# Designing a nanobody against a bacterial acyltransferase

The target is bacterial acyl-[acyl-carrier-protein]--UDP-N-acetylglucosamine O-acyltransferase.

Target sequence, possibly one domain of the protein: MTTHQTSIISNNATIGGNVSIGQFTTIYDNVIIGDNVTIEGYCEIGVSNNLSEGLPLYIGNNSHIRSHSIFYEGSKFEEGLVTGHRVTVREKTAAEKICR

Starting nanobody, numbered sequentially along the chain: QVQLQESGGGLVQAGGSLRLSCAASGSLSSLDTLGWYRQAPGKQRELVAVIIFEHTKYADSVKGRFTISRDNAKNTVYLQMDSLRPEDTAVYYCNAYPRYDGRNGYWGQGTQVTVSS

Co-folded model of the target and the binder:
């Protein structure tokens, strides 16, 4: 896992192999990240909200989250999620695969 | 449509064990999120354990004592509960979500677990 000094990564998060986490990005407790994932800087990954009903945020293999994005817990992306910058992903969003 | 039916609840002494079963009327292979929730009297329902795709997660209060598992051949989800405590007393609900659907889950009717001191 590649990180920066300003990254904050919870010990309770499950993070796979070959993961890159950018500067000033926070990975919260209730998060599962697969293999070969890039999360750029200034992201909030797995923000708590009662609407999730405790379900984790799942970001599957081969995903790329661009900078300044906010992901709440309770959504699931099986693999290949690619985002633009500054996205907000609410609870209970689900997708199989997002190619480009 | 999938219907879920819990069984295996009952009365047990503190320190004992129970195994809950959740039988599905449809195929488990179409479900990517399988979970157990519990609700004690006067409290909000809380997630206890979940299988999501190939990973599991547990509530901190049950880590090391509870184990969630699935058997696709039997269309059944299990919750093995060991080292039970009085605070584990609750109605336990089985829950599942279809692939690519985070909003429309299926729920069982619940099974009562009572742990006496």
């Amino acid at each position: 896992m590649t990180t920066h000094q300003t990254s904050i990564i919870s010990n309770n998060a499950t993070i796979g192999g070959n993961v890159s986490i950018g500067q000033f990005t926070t990975i919260y407790d209730n998060v599962i990240i697969g293999d070969n994932v890039t999360i750029e800087g200034y992201c909030e990954i797995g923000v708590s909200n009662n609407l999730s009903e405790g379900l984790p945020l799942y970001i599957g293999n081969n995903s790329h989250i661009r900078s300044h994005s906010i992901f709440y817990e309770g959504s699931k992306f099986e693999e290949g999620l690619v985002t633009g910058h500054r996205v907000t992903v609410r609870e209970k969003t689900a997708a199989e695969k997002i190619c480009r | 449509q999938v219907q879920l039916q819990e069984s295996g609840g009952g009365l047990v002494q503190a320190g004992g064990s129970l195994r809950l079963s959740c039988a599905a009327s449809g195929s488990l292979s179409s479900l990517d999120t399988l979970g157990w929730y519990r609700q004690a009297p006067g409290k909000q329902r809380e997630l206890v354990a979940v299988i999501i795709f190939e990973h599991t997660k547990y509530a901190d209060s049950v880590k090391g004592r509870f184990t969630i598992s699935r058997d696709n051949a039997k269309n059944t989800v299990y919750l093995q509960m060991d080292s039970l405590r009085p605070e584990d007393t609750a109605v336990y609900y089985c829950n599942a979500y279809p692939r690519y659907d985070g909003r429309n889950g299926y729920w069982g009717q619940g099974t009562q677990v009572t742990v006496s001191s």

Every structure and binding outcome described here is computed rather than measured.

## D32S

What happens to affinity when D32S is introduced into the binder's CDR1?

Result: Predicted affinity holds steady. The binder's D32 forms a salt bridge with target K76, and serine substitutes a hydrogen bond. A neutral polar partner apparently serves this lysine about as well. The starting design remains the template for further changes.

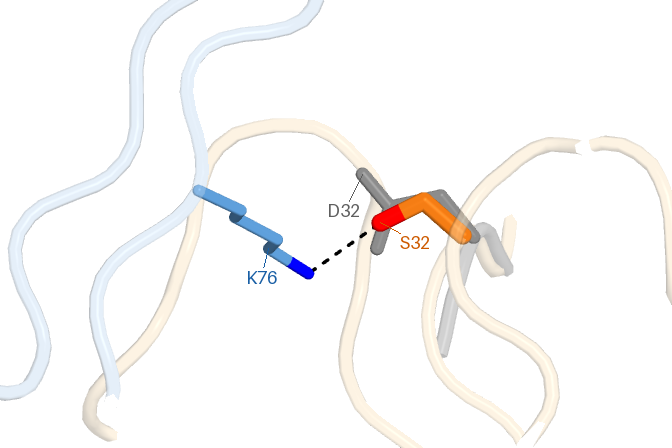
D32S beside target K76, with the old side chain in gray, the new one in orange and the target's residues in blue. Each close-up shows one of several predicted models, with close polar atoms joined by dashes; the text counts only contacts that most of the models share.

## F53N

What does F53N, in CDR2, do to binding?

Result: It is predicted to impair binding. The binder's F53 lies against target Y58, K76 and E78. Asparagine hydrogen-bonds to the last two but leaves Y58, and the salt bridge from binder R45 to target E53 disappears. Polar bonds seem a poor exchange for the ring's broad surface.

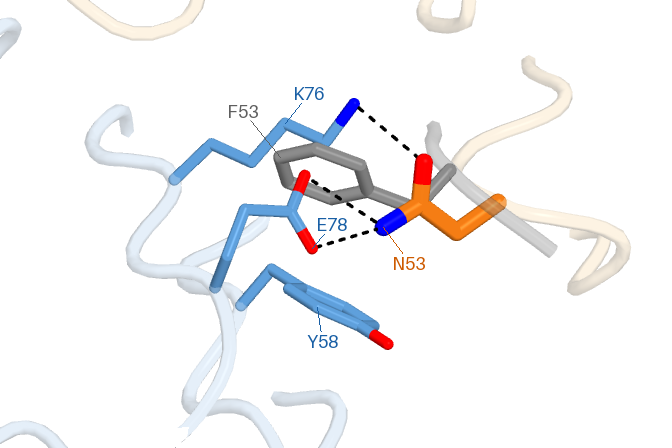
F53N with target Y58, K76 and E78.

## F53R/Y100G

How does F53R/Y100G, spanning CDR2 and CDR3, affect complex formation?

Result: Complex formation is predicted to be strongly disfavoured, and the mutant finds no reliable placement. It gives up both the F53 ring and the binder's Y100, which hydrogen-bonds to target E78 and touches A95 and E96. This mutant alone cannot tell us which loss matters.

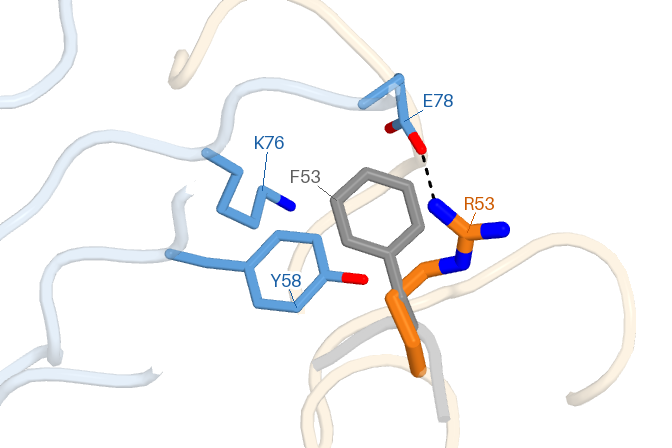
The F53R change with target Y58, K76 and E78.

## D32E/Y97F

Could D32E/Y97F, in CDR1 and CDR3, give the binder a tighter hold?

Result: No, the predicted hold is far looser, with no dependable binding geometry. Glutamate lengthens the acid that pairs with target K76, while phenylalanine removes the hydroxyl that bonds to target E53. Either change, or both, could be responsible.

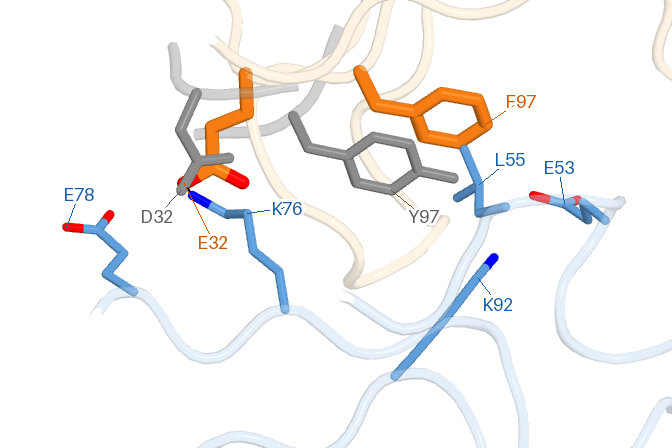
D32E/Y97F with target E53, L55, K76 and E78.

## Y100F

What happens to affinity when CDR3 receives Y100F?

Result: Computed affinity stays about level. The ring still rests against target A95 and E96, but the hydrogen bond to target E78 is gone, suggesting that this bond contributes little. The template keeps tyrosine.

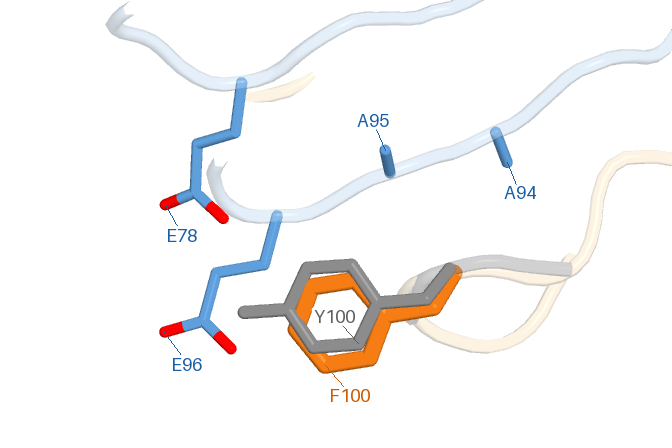
Y100F with target E78, A95 and E96.

## I52F

What does I52F, in CDR2, do to binding?

Result: It leaves modelled binding essentially unchanged, although the binder shifts. Isoleucine contacts target Y58 and K76, whereas phenylalanine meets target I32, Y58, I59 and G60. Binder T33 and Y37 trade hydrogen bonds for packing, so gains and losses may cancel. The change is not kept.

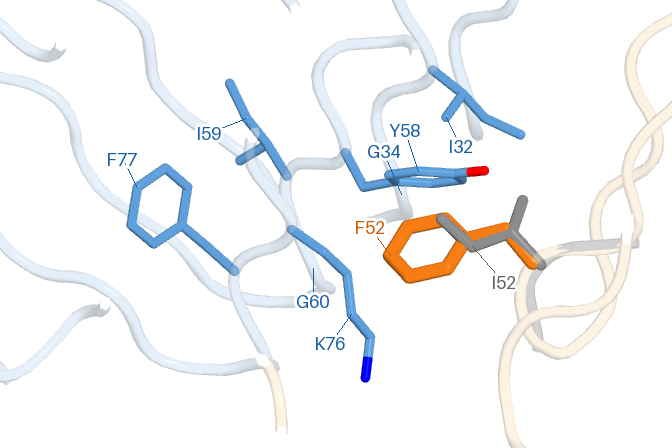
I52F, with the old binder laid onto the new pose, near target I32, Y58, I59, G60 and K76.

## Y100G

How does Y100G on its own affect complex formation?

Result: Complex formation is predicted to be favoured, and this mutant becomes the template. Glycine gives up the bond to target E78 and only grazes A95 and E96, while the neighbouring binder R99 now lies against target E96. Removing the ring may let CDR3 settle more comfortably. This also points to F53R as the likely trouble in F53R/Y100G.

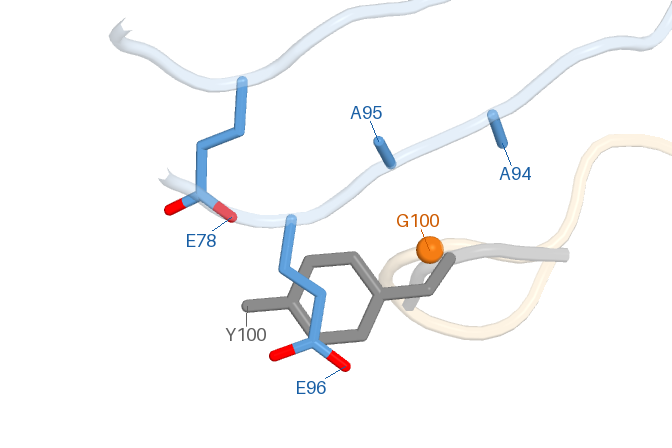
Y100G with target E78, A94, A95 and E96.

## F53T

Could F53T tighten the binder's hold?

Result: No, a far looser hold is predicted, and the mutant cannot be placed with confidence. In the template, F53 covers target Y58 and E78. A short, branched threonine probably cannot span that surface.

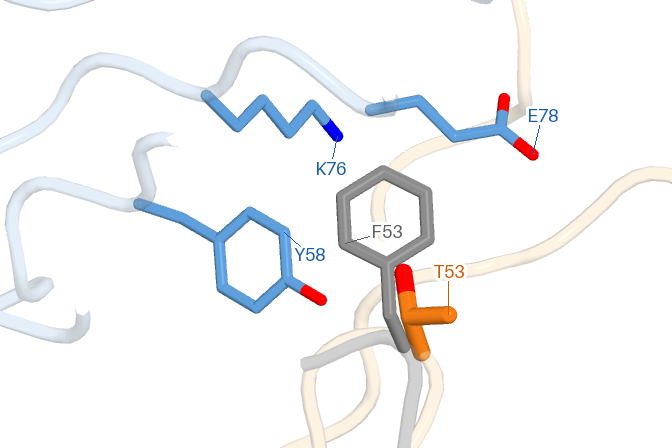
F53T, with the mutant laid onto the earlier design's pose, near target Y58, K76 and E78.

## G102L

What happens to affinity when G102L is introduced into CDR3?

Result: Predicted affinity rises, and the change joins the template. Glycine only brushes the target, whereas leucine nestles against target S75, K76, K92 and A94. Lysine stems are nonpolar, so leucine plausibly fills a space that suits it. Binder K57 and R103 also gain hydrogen bonds to the target backbone, though a few packing contacts elsewhere lapse.

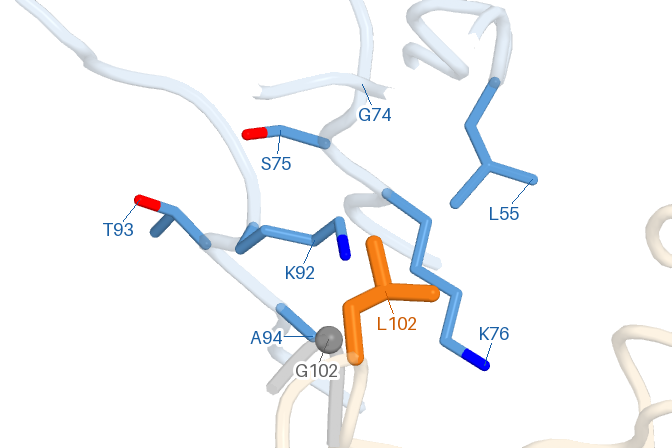
G102L among target S75, K76, K92 and A94.

## D32E/R103D

What does D32E/R103D, in CDR1 and CDR3, do to binding?

Result: It is predicted to impair binding severely, leaving no trustworthy arrangement of the complex. The binder's R103 lies along target K92 and bonds to its backbone, which a short aspartate may be unable to do. D32E again lengthens the salt-bridge partner of target K76, and the two effects cannot be separated.

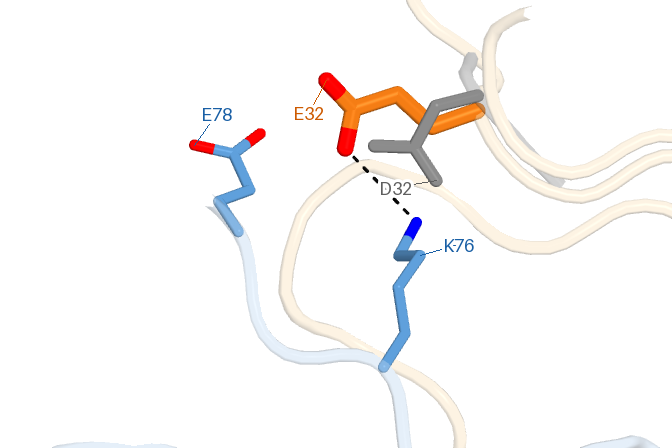
The D32E change with target K76 and E78.

## K57T

How does K57T, in CDR2, affect complex formation?

Result: It is predicted to leave complex formation largely unaffected. Lysine bonds to the backbone of target N12 and D29 and leans on I32 and P56. Threonine merely skims the last two, so the lysine's contacts appear dispensable. The template stays as it is.

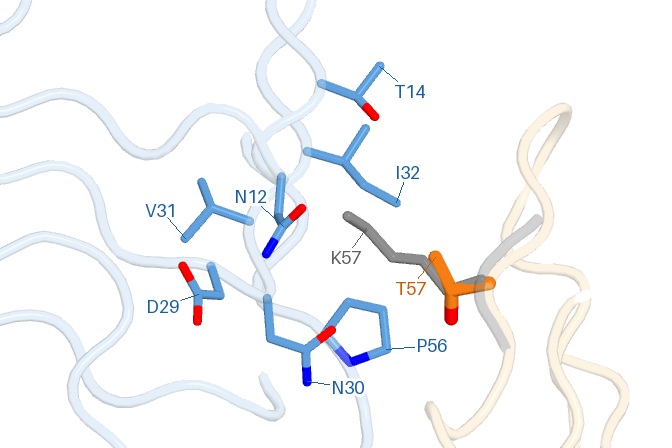
K57T with target N12, D29, I32 and P56.

## L31F/V50L

Could L31F/V50L, in CDR1 and CDR2, strengthen the binder's hold?

Result: Yes, the modelled hold is tighter, and both changes enter the template. Valine touches only target P56, while the longer leucine also reaches target L55, extending a hydrophobic contact. Binder K57 loses its backbone bonds. Neither residue at binder position 31 steadily contacts the target, but without single mutants the credit belongs to the pair.

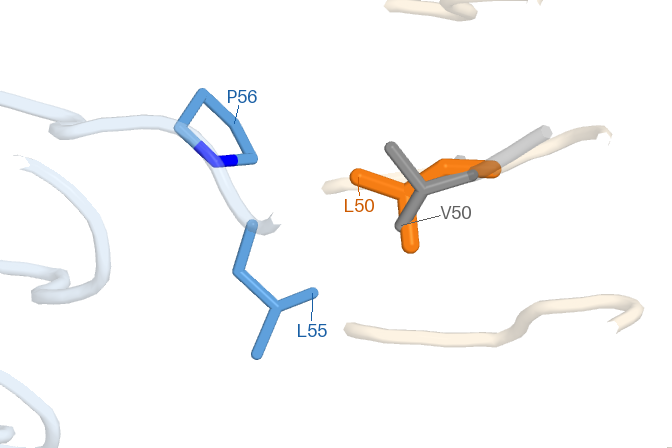
The V50L change against target L55 and P56.

## K57I

What happens to affinity with K57I?

Result: Expected affinity holds steady, and the template keeps lysine. Isoleucine touches target I32 and P56 just as lysine does. As with threonine, the positive charge seems unnecessary here.

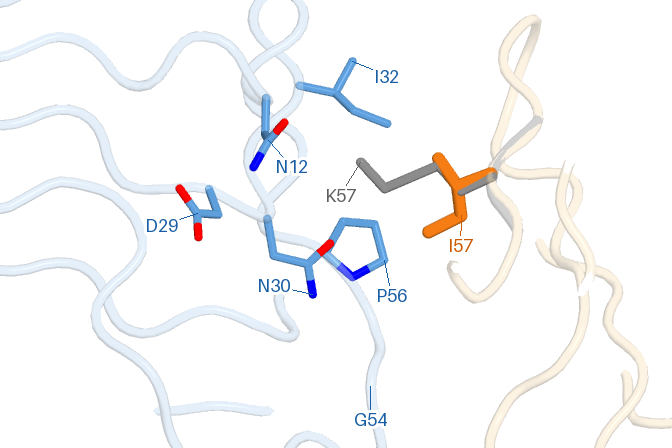
K57I with target I32 and P56.

## F53Y

What does F53Y do to binding?

Result: It leaves predicted binding much the same and is not carried forward. Tyrosine preserves the contacts with target Y58, K76 and E78, although binder R99 loses a salt bridge to target E96. Set beside asparagine and threonine, this suggests that the aromatic ring is what counts.

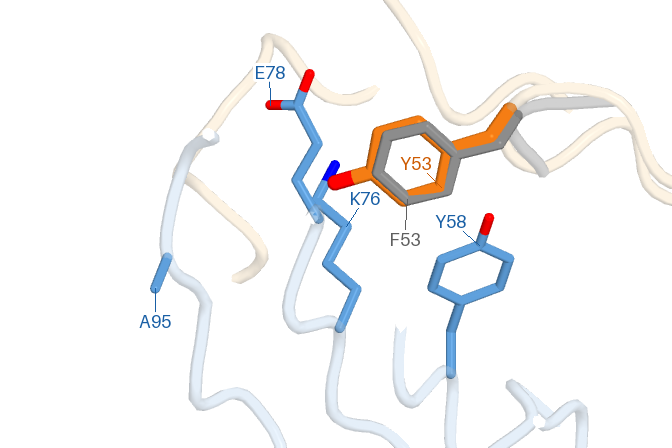
F53Y with target Y58, K76 and E78.

## T33Y/G100V

How does T33Y/G100V, in CDR1 and CDR3, affect complex formation?

Result: Complex formation is predicted to be strongly disfavoured. Tyrosine replaces threonine's hydrogen bond to target K76 with packing against L55 and K76, and valine presses on target E96. CDR3 gains some hydrogen bonds, but binder P98 loses its backbone bond to target K76 and R99 its salt bridge to target E96. Added bulk at either position may disturb the fit.

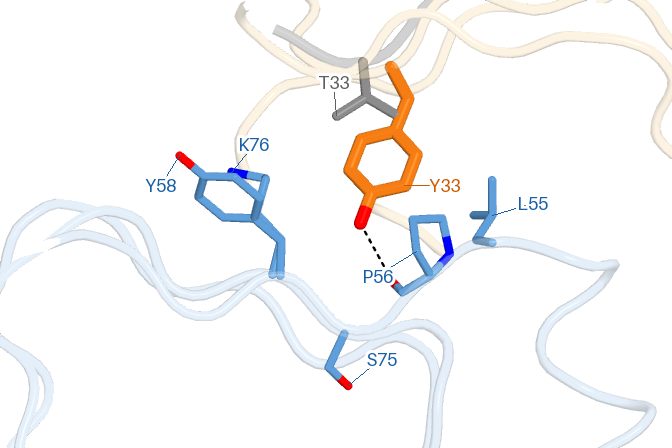
The T33Y change with target L55 and K76.

## D32A/Y97F

Could D32A/Y97F give the binder a firmer hold?

Result: No, the computed hold is far looser. Alanine abandons the salt bridge to target K76, and phenylalanine only glances off target L55, where tyrosine sits firmly. Both Y97F mutants fare badly, but each also changes binder D32, so the cause remains open.

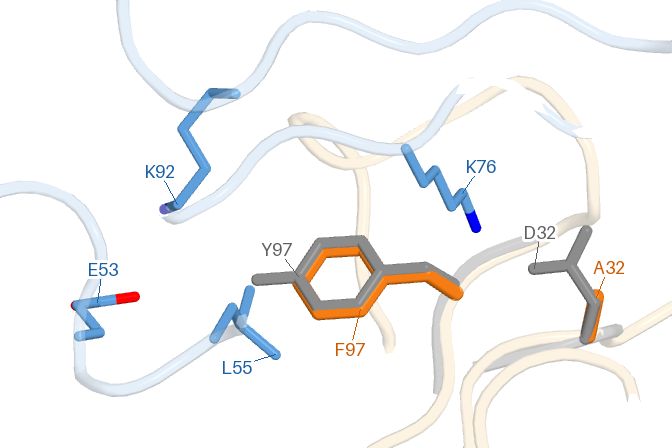
D32A/Y97F with target E53, L55 and K76.

## I52E

What happens to affinity when I52E is introduced?

Result: Predicted affinity falls sharply, and no convincing pose emerges. The template's I52 sits against target P56 and Y58. Burying a charge on this largely nonpolar patch is probably costly.

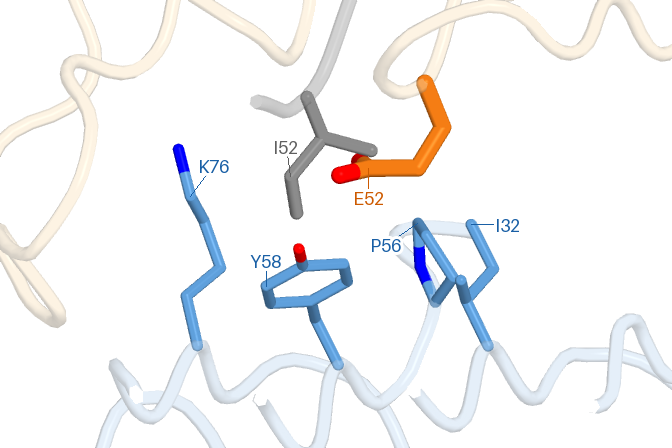
I52E with target P56, Y58 and K76.

## I52F/K57H

What does I52F/K57H, both in CDR2, do to binding?

Result: It is predicted to impair binding greatly. Phenylalanine adds target I32 and K76 to the isoleucine's contacts, while histidine keeps target P56 but loses I32. These contacts do not explain so large a drop. I52F alone is tolerated on the starting design, so the histidine, the combination or the altered template may be responsible.

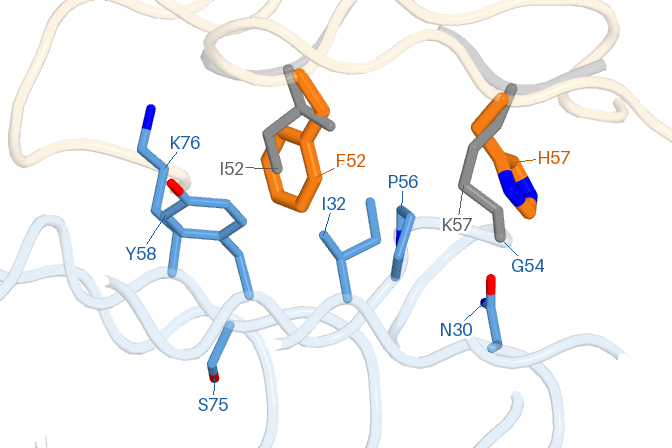
I52F/K57H with target I32, P56, Y58 and K76.

## L50F

How does L50F, in CDR2, affect complex formation?

Result: Complex formation is predicted to be disfavoured, so leucine stays. Phenylalanine retains target P56 but loses L55, and binder K57 leaves target P56 to bond with T14. The rigid ring seems to fit this patch less well than leucine does.

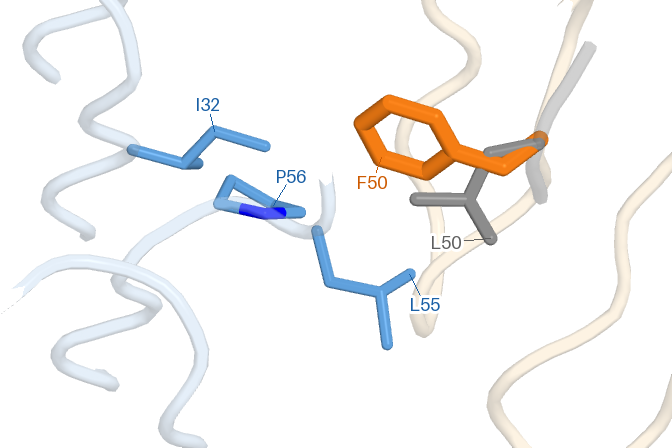
L50F with target I32, L55 and P56.

## The best design and what the target wants

The best design is L31F/V50L/Y100G/G102L. It is predicted to bind far better than the starting nanobody, with a confidently modelled interface.

Final sequence: QVQLQESGGGLVQAGGSLRLSCAASGSLSSFDTLGWYRQAPGKQRELVALIIFEHTKYADSVKGRFTISRDNAKNTVYLQMDSLRPEDTAVYYCNAYPRGDLRNGYWGQGTQVTVSS

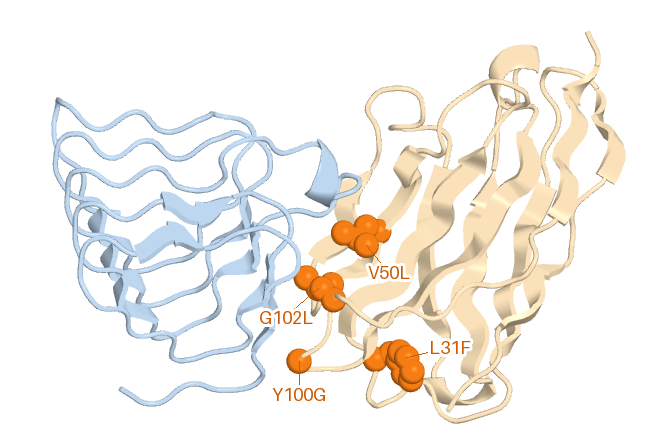
The whole final complex, with the target in pale blue, the binder in pale orange and side chains that differ from the start as orange spheres.

Target K76 is the hub of the modelled interface. It pairs with binder D32, hydrogen-bonds to T33 and the backbone of P98 and D101, and is flanked by F53 and L102. The predictions favour an aromatic ring at binder position 53, leucine at 102 and glycine at 100. At position 32, aspartate and serine serve similarly.

Along target L55, P56 and Y58, the predictions favour aliphatic binder side chains: leucine at 50, adopted together with F31, and isoleucine at 52. Binder position 57 accepts lysine, threonine or isoleucine. Binder R45 and R99 meet the acidic target residues E53, E78 and E96, though neither arginine is tested by a change.

The predictions argue against small polar residues, and probably arginine, at binder position 53, an acid at 52 and phenylalanine at 50. D32E, D32A, T33Y, K57H, Y97F, G100V and R103D appear only in pairs with much weaker predicted binding, so each deserves caution without being individually to blame.